The starting design was an antibody Fv modelled against a DUF503 domain-containing protein from Bacillales. All structures and binding changes described here were computed, and none was confirmed by measurement.

Target sequence: MMASVRCELFIYEAQSLKDKRSVLQSVLRKVRQRCNVSAAETGYQQTWQRAELSLCAVAASKKSAEAELLRALAIIDQAEAAERTLTNWEWA

Starting design: VH: QVQLLESGAELARPGASVKLSCKASGYTFTSSIMQWVRQRPGQGLEWIGAIFPSNGDTRYSQKFKGKATLTADTSSSTASMQLSSLASEDSAVYYCARLRNIDSYWGQGTSVTVSS VL: DIQMTQSPSSLSASLGGKVTITCKANQDVHSLLAWYQHKPGKGPRLLIYYASTLASGISSRFSGSGSGRDYSFSISNLEPEDAATYYCLQTLSDTRTFGGGTKLEIK

The predicted pose of the binder on its target:
Amino acid sequence: MMASVRCELFIYEAQSLKDKRSVLQSVLRKVRQRCNVSAAETGYQQTWQRAELSLCAVAASKKSAEAELLRALAIIDQAEAAERTLTNWEWA
Amino acid sequence: QVQLLESGAELARPGASVKLSCKASGYTFTSSIMQWVRQRPGQGLEWIGAIFPSNGDTRYSQKFKGKATLTADTSSSTASMQLSSLASEDSAVYYCARLRNIDSYWGQGTSVTVSS
Amino acid sequence: DIQMTQSPSSLSASLGGKVTITCKANQDVHSLLAWYQHKPGKGPRLLIYYASTLASGISSRFSGSGSGRDYSFSISNLEPEDAATYYCLQTLSDTRTFGGGTKLEIK
Repeated sequence: MMASVRCELFIYEAQSLKDKRSVLQSVLRKVRQRCNVSAAETGYQQTWQRAELSLCAVAASKKSAEAELLRALAIIDQAEAAERTLTNWEWA
Repeated sequence: QVQLLESGAELARPGASVKLSCKASGYTFTSSIMQWVRQRPGQGLEWIGAIFPSNGDTRYSQKFKGKATLTADTSSSTASMQLSSLASEDSAVYYCARLRNIDSYWGQGTSVTVSS
Repeated sequence: DIQMTQSPSSLSASLGGKVTITCKANQDVHSLLAWYQHKPGKGPRLLIYYASTLASGISSRFSGSGSGRDYSFSISNLEPEDAATYYCLQTLSDTRTFGGGTKLEIK
């Protein structure tokens, strides 16, 4: 069973693409270390204060895959430098 | 400490417009989304819309499209909401709020009274 | 916009008791749902986010559960200060939606 989510982040105070990438690398590292998900930046690559992240989880049940994605979103939402603004669930 | 200070009470006639303001302090104004919520007398909370102060992007509840217009002035750390074509059902307390997914901070509320 | 149907609209309960409030969404909100407490003269207070996670500083007497479209919120061991109006809020969409609210009276 697979689940996916696509979310937008607003990166506070980023003044360059380098600032944004530093924030995203920190967030993605924590997600990958603590969750069984595949995660990548998939949009707004040339924008300083916006990013789109796509995450996917595979588990024995749909409920378990969605729970893994919710745990990943919790890590993202605790980031001090960014705020998740829009969330789209694309697969079940 | 995050603080949101809203403008004072408004009294307006039907068909008029009012502009409510919300001054933020205790955080970087451009580092958060500002949201607006109202509560009519004896009714529940209604989400109106949100503004991204760093770029001016907005989101509106379908009910409030055409009624509310959200703006932000980053130089004064102030978000504003203009309510147009006021009617008696727009009489309410209006809150600005910083509603993150894991915490929230609210203004004290601004009373708007629409009477003929 | 996502619609949230909250029930009951009001209820009354005794000190030390337990109450349960429900919210139903018109689509799956994937546990991206919060519960708020609102007392007269104060701003709303976040109690629970992600359907079941207690917000910082919130008593474990408050609890939430549910998934998909159907969510529940409970208060155990009721205290006088629990008299308030409670709201669910879907946090999936960036056009947030509150439930209609539940007024709790403590008798």

The prefixes H: and L: mark the antibody's heavy and light chains, and unprefixed residues belong to the target. Numbering is sequential along each chain.

CDR-H3 sat where a target helix met a strand. H:Arg100 hydrogen-bonded to the backbone of Asp77, H:Asn101 lay against Asp77 and bonded to the backbone of Arg84, and H:Ile102 covered Asp77 and Gln78. Along the helix, L:Tyr50 touched Ala74 and hydrogen-bonded to Asp77, L:Leu32 met Leu70, and L:His30 bonded to Glu66 while resting on strand residue Trp89. Elsewhere on the strands, H:Ile33 contacted Glu83, H:Phe52 met Thr85, and L:Leu92 met Thr87. H:Asp57 formed a salt bridge with Arg50.

In step 1, H:Ser31→Ala/H:Ser32→Gly/H:Arg100→Glu/H:Asn101→Ser made predicted binding far weaker. The variant could not be placed reliably, so its contacts were unknown. The mutations replaced the CDR-H3 side chains that had bonded to the target backbone and put an acid near Asp77. Repulsion was plausible, but no single mutation could be blamed.

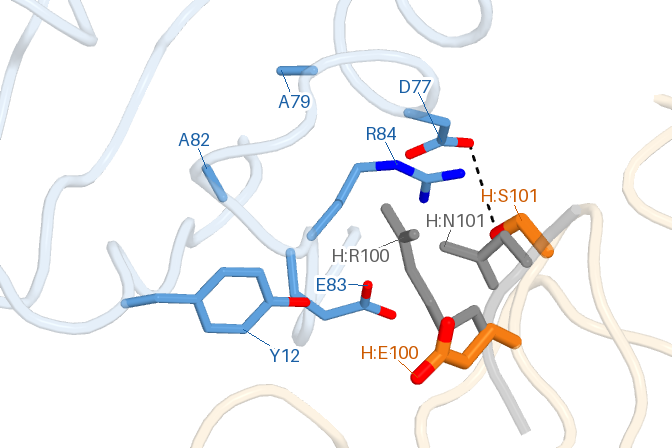
H:Arg100→Glu/H:Asn101→Ser near Tyr12, Asp77, Glu83 and Arg84, with old side chains gray, new ones orange and target residues blue. Each close-up shows one of several predicted models, with close polar atoms joined by dashes; the text follows the consensus of the predictions, so the two can differ.

Step 2, H:Phe52→Tyr, was predicted to be damaging. Phenylalanine had rested on Thr85, whereas tyrosine found no steady partner. H:Arg100 traded its Asp77 bond for contacts with Tyr12 and Glu83, and H:Ile33 and H:Asn101 lost packing. The added hydroxyl may have fitted poorly enough to shift the interface.

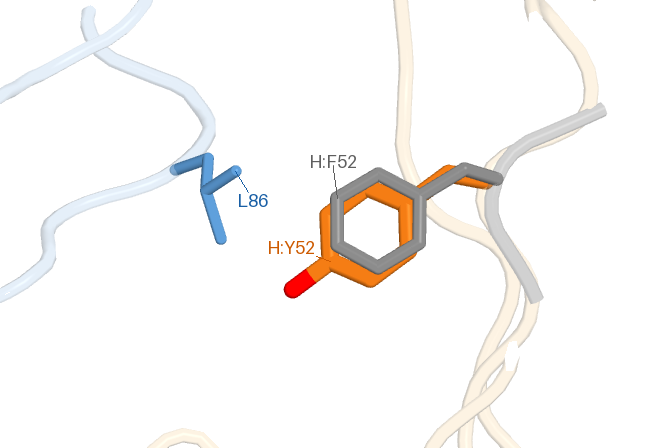
H:Phe52→Tyr near Leu86, with the earlier binder laid onto the new pose.

L:Leu32→Met, in step 3, left predicted binding about the same. Methionine lay against Leu70 as leucine had, consistent with their similar size and hydrophobicity. CDR-H2 gained contacts with Gln49 and Phe10, while H:Asn101 lost its bond to Arg84. The starting design remained the current lead.

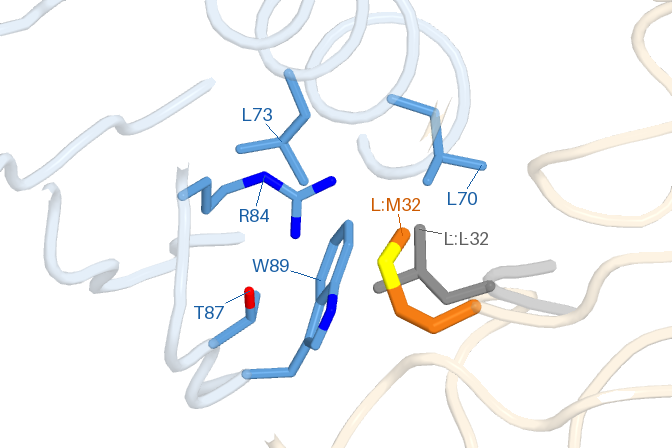
L:Leu32→Met among Leu70, Leu73, Arg84, Thr87 and Trp89.

With H:Thr30→Leu/H:Arg98→Val/H:Ile102→Thr/L:Asp94→Ser in step 4, predicted binding was far weaker. No dependable pose emerged. Of the replaced residues, only H:Ile102 had made substantial target contact. Its packing may have suffered, or removing H:Arg98 at the base of CDR-H3 may have altered the loop's shape.

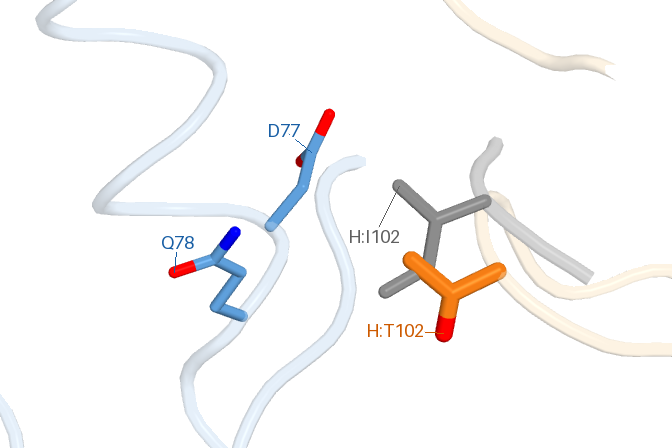
H:Ile102→Thr beside Asp77 and Gln78.

Step 5 made H:Ile102→Ala alone, which was predicted to be damaging. The variant's placement was uncertain, but a methyl group probably could not cover Asp77 and Gln78 as isoleucine had. Even polar residues offer carbon surface for a hydrophobic side chain to rest on.

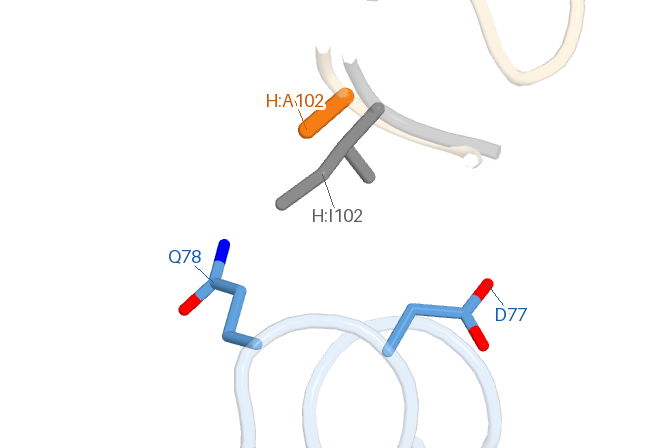
H:Ile102→Ala beside Asp77 and Gln78, with the variant laid onto the earlier pose.

In step 6, L:Tyr50→Glu weakened predicted binding. Tyrosine had supplied both a ring against Ala74 and a hydrogen bond to Asp77. Glutamate would remove the ring and bring negative charge toward that aspartate, though without a reliable pose this explanation remained an inference.

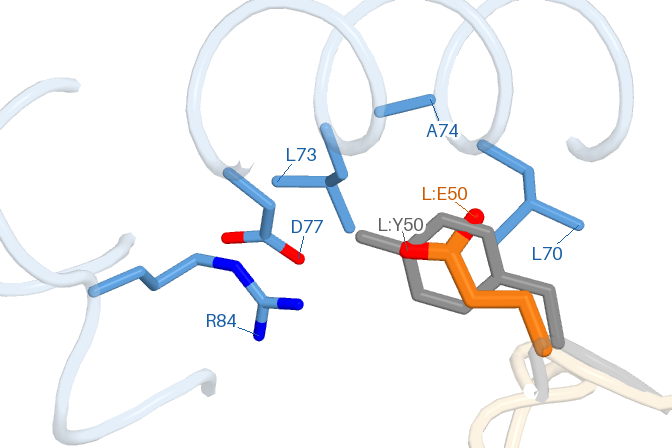
L:Tyr50→Glu near Leu73, Ala74 and Asp77, with the variant laid onto the earlier pose.

Step 7, H:Ser32→Gly, was predicted to be advantageous and gave the new current lead. Serine had only grazed Tyr12 and Glu83, and glycine merely brushed Tyr12, but neighbouring H:Ser31 gained a hydrogen bond to Glu13. Glycine's backbone freedom may have let CDR-H1 settle differently. This mutation had also been part of step 1, showing how a damaging combination can hide a useful member.

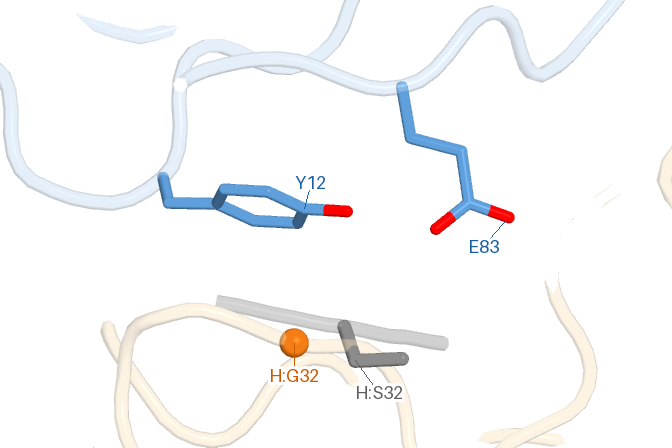
H:Ser32→Gly near Tyr12 and Glu83.

Step 8 combined H:Ile33→Ala/H:Ile102→Thr/L:Leu32→Tyr/L:Thr95→Gln, and predicted binding was weaker. H:Ala33 gave up isoleucine's packing against Phe10 and Glu83, and H:Thr102 no longer held Asp77 or Gln78. L:Tyr32 kept Leu70 and Leu73 and bonded to Arg84, but L:Tyr50 lost helix contacts and H:Ser31 lost its Glu13 bond. Together, the losses probably outweighed the gain.

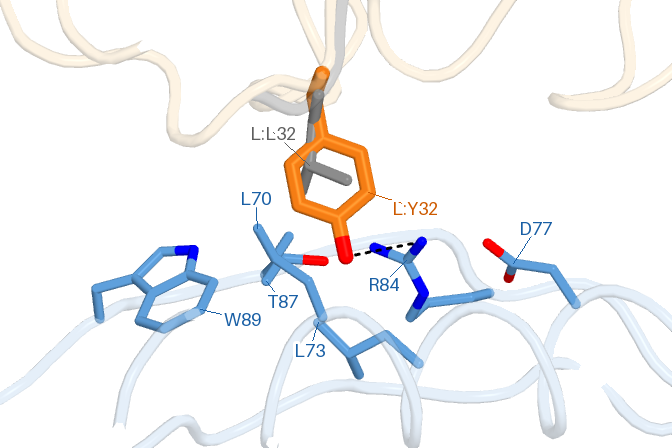
L:Leu32→Tyr among Leu70, Leu73, Arg84 and Thr87.

L:Leu32→Asp, in step 9, was predicted to be tolerated, with no real change, and was not kept. In the current lead, leucine had touched Leu70, Leu73 and Thr87. Aspartate instead formed a salt bridge with Arg84, while L:Tyr50 lost contacts with Leu70 and Leu73. The charge pair apparently offset those losses.

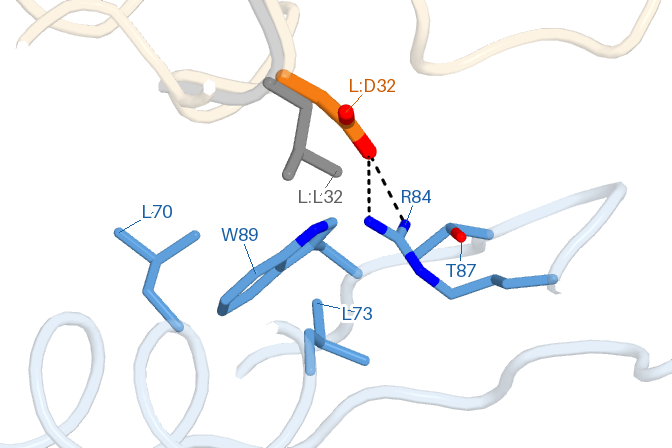
L:Leu32→Asp with Leu70, Leu73, Arg84 and Thr87.

In step 10, H:Phe29→Ile/H:Asp57→Glu/H:Asn101→His/L:Thr53→Ile made predicted binding stronger, and all four mutations entered the current lead. H:Asp57 had by then lost steady contact, and the longer glutamate restored the salt bridge to Arg50. H:His101 gave up asparagine's hydrogen bond to Asp77 but lay against both Asp77 and Arg84 and bonded to the latter's backbone. H:Arg100 gained a bond to the Ala82 backbone, although L:Tyr50 lost some packing. The other two mutated positions had no steady target contact before or after. Glutamate and histidine were thus the likelier contributors, but neither was tested alone.

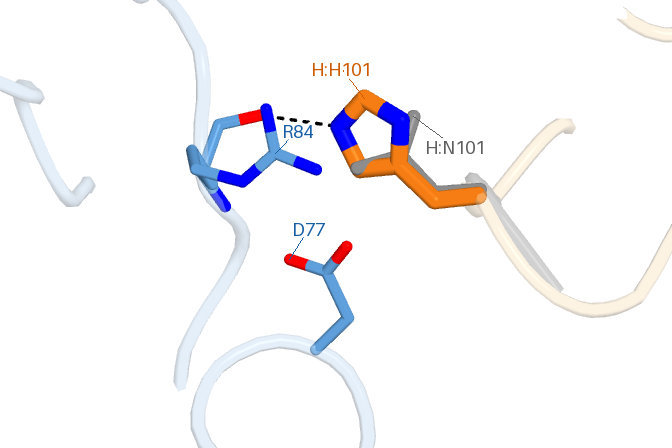
H:Asn101→His beside Asp77 and Arg84.

Step 11, H:Phe52→His, gave weaker predicted binding. Phenylalanine had spanned Phe10 and Thr85, while the smaller, more polar histidine kept only Phe10. L:Asp94 also came away from Leu86. Taken with step 2, this suggested that the site preferred a wholly nonpolar ring.

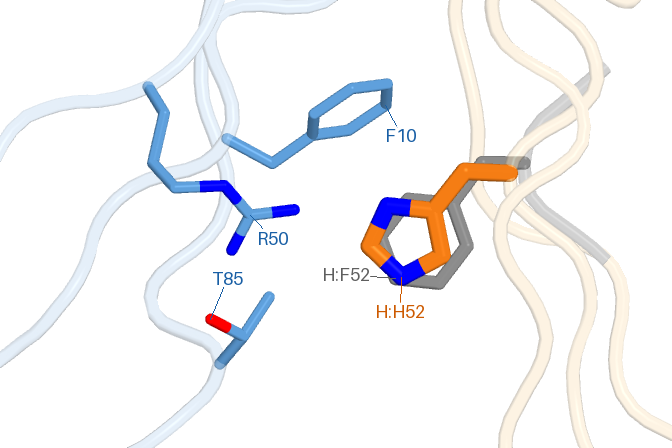
H:Phe52→His near Phe10, Arg50 and Thr85.

After L:Val29→Ile in step 12, predicted binding was essentially unchanged, and the current lead kept valine. Neither side chain engaged the target steadily. L:Asp94 lost its contact with Thr85 at no evident cost.

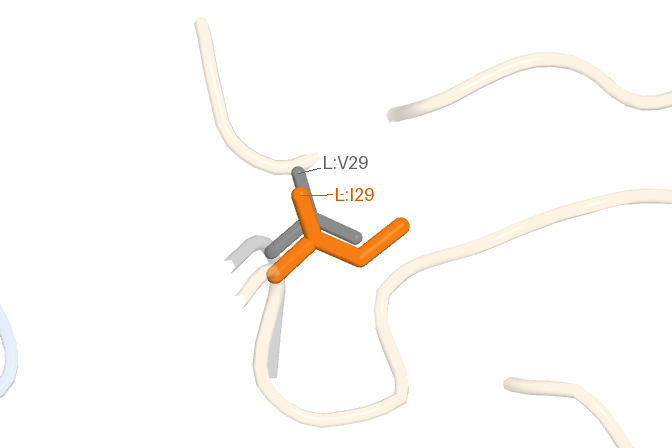
L:Val29→Ile, with no target residue close enough to be drawn.

Step 13, H:Ile33→Trp/L:His30→Leu/L:Tyr50→Val/L:Leu92→Trp, was predicted to be severely damaging. Every replaced residue had touched the target, and the variant found no trustworthy pose. The tryptophans may have crowded Glu83 and Thr87, and valine could not reproduce tyrosine's bond to Asp77, but these effects could not be separated.

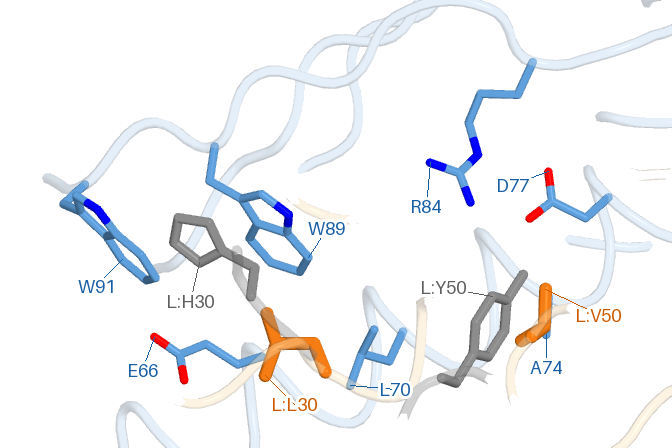
L:Tyr50→Val/L:His30→Leu near Glu66, Ala74, Asp77 and Trp89.

In step 14, H:Ile33→Val/H:Ser54→Tyr/H:Leu99→Asn/L:Leu92→Ala weakened predicted binding. H:Val33 still met Glu83 and H:Asn99 stayed peripheral, but L:Ala92 scarcely reached Thr87. H:Tyr54 exchanged serine's hydrogen bonds to Gln49 and the Tyr12 backbone for packing against those residues and Glu13. H:Ser31 lost its Glu13 bond, and H:Arg100 swapped its Tyr12 bond for a salt bridge with Glu83. The new contacts seemingly did not repay the lost ones.

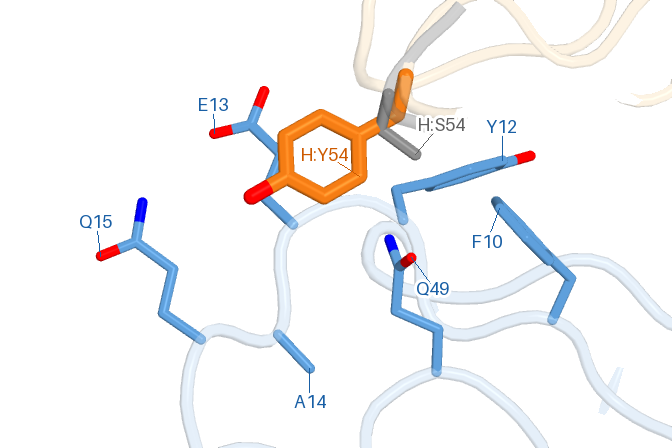
H:Ser54→Tyr among Phe10, Tyr12, Glu13 and Gln49.

L:Thr95→Pro, in step 15, was predicted to be advantageous and joined the current lead. Neither residue made steady target contact, and L:Leu32 and L:Asp94 actually lost packing against the strand from Thr85 to Thr87, so the contacts did not explain the gain. Proline may have stiffened CDR-L3 in a suitable shape.

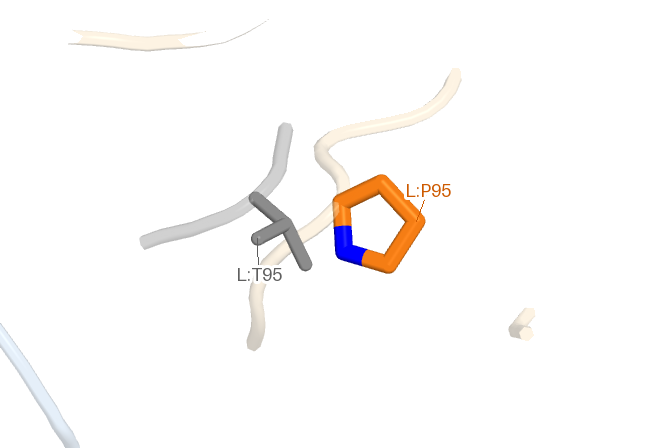
L:Thr95→Pro, with no target residue near enough to be shown.

The best design overall carried H:Phe29→Ile/H:Ser32→Gly/H:Asp57→Glu/H:Asn101→His/L:Thr53→Ile/L:Thr95→Pro. Its predicted binding was far stronger than the starting design's, and its interface was modelled with confidence.

Final design: VH: QVQLLESGAELARPGASVKLSCKASGYTITSGIMQWVRQRPGQGLEWIGAIFPSNGETRYSQKFKGKATLTADTSSSTASMQLSSLASEDSAVYYCARLRHIDSYWGQGTSVTVSS VL: DIQMTQSPSSLSASLGGKVTITCKANQDVHSLLAWYQHKPGKGPRLLIYYASILASGISSRFSGSGSGRDYSFSISNLEPEDAATYYCLQTLSDPRTFGGGTKLEIK

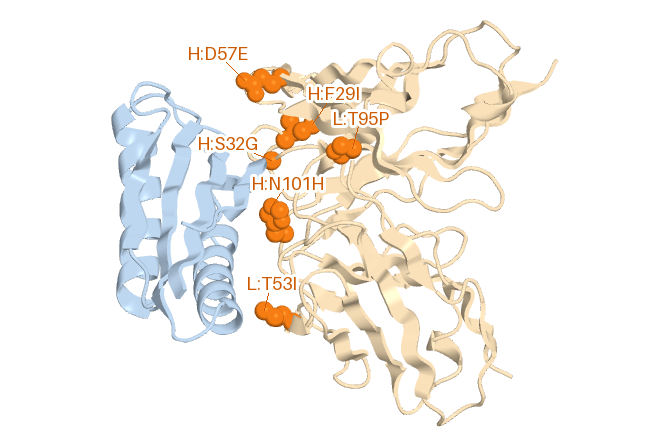
The whole final complex, with the target pale blue, the binder pale orange and side chains that differ from the start as orange spheres.

The predictions favored a binder that gripped the region around Asp77 and Arg84. H:Arg100 donated hydrogen bonds to the target backbone, H:His101 spanned helix and strand, H:Ile102 supplied hydrophobic bulk, and L:Tyr50 combined a ring with a hydrogen bond. Against the strands, they favored phenylalanine at H:52 and medium aliphatic side chains at H:33 and L:92, although the latter two were varied only in combinations. Around the rim, the favored design placed small polar residues at H:30, H:31 and H:54 toward Tyr12, Glu13 and Gln49, glutamate at H:57 toward Arg50, and histidine at L:30 toward Glu66 and Trp89.

Position L:32 accepted either hydrophobic packing or a salt bridge, while glycine at H:32 and proline at L:95 improved predicted binding with little or no direct contact. The predictions argued against a more polar ring at H:52, a smaller side chain at H:102, an acid at L:50 beside Asp77, and replacing several established contact residues at once.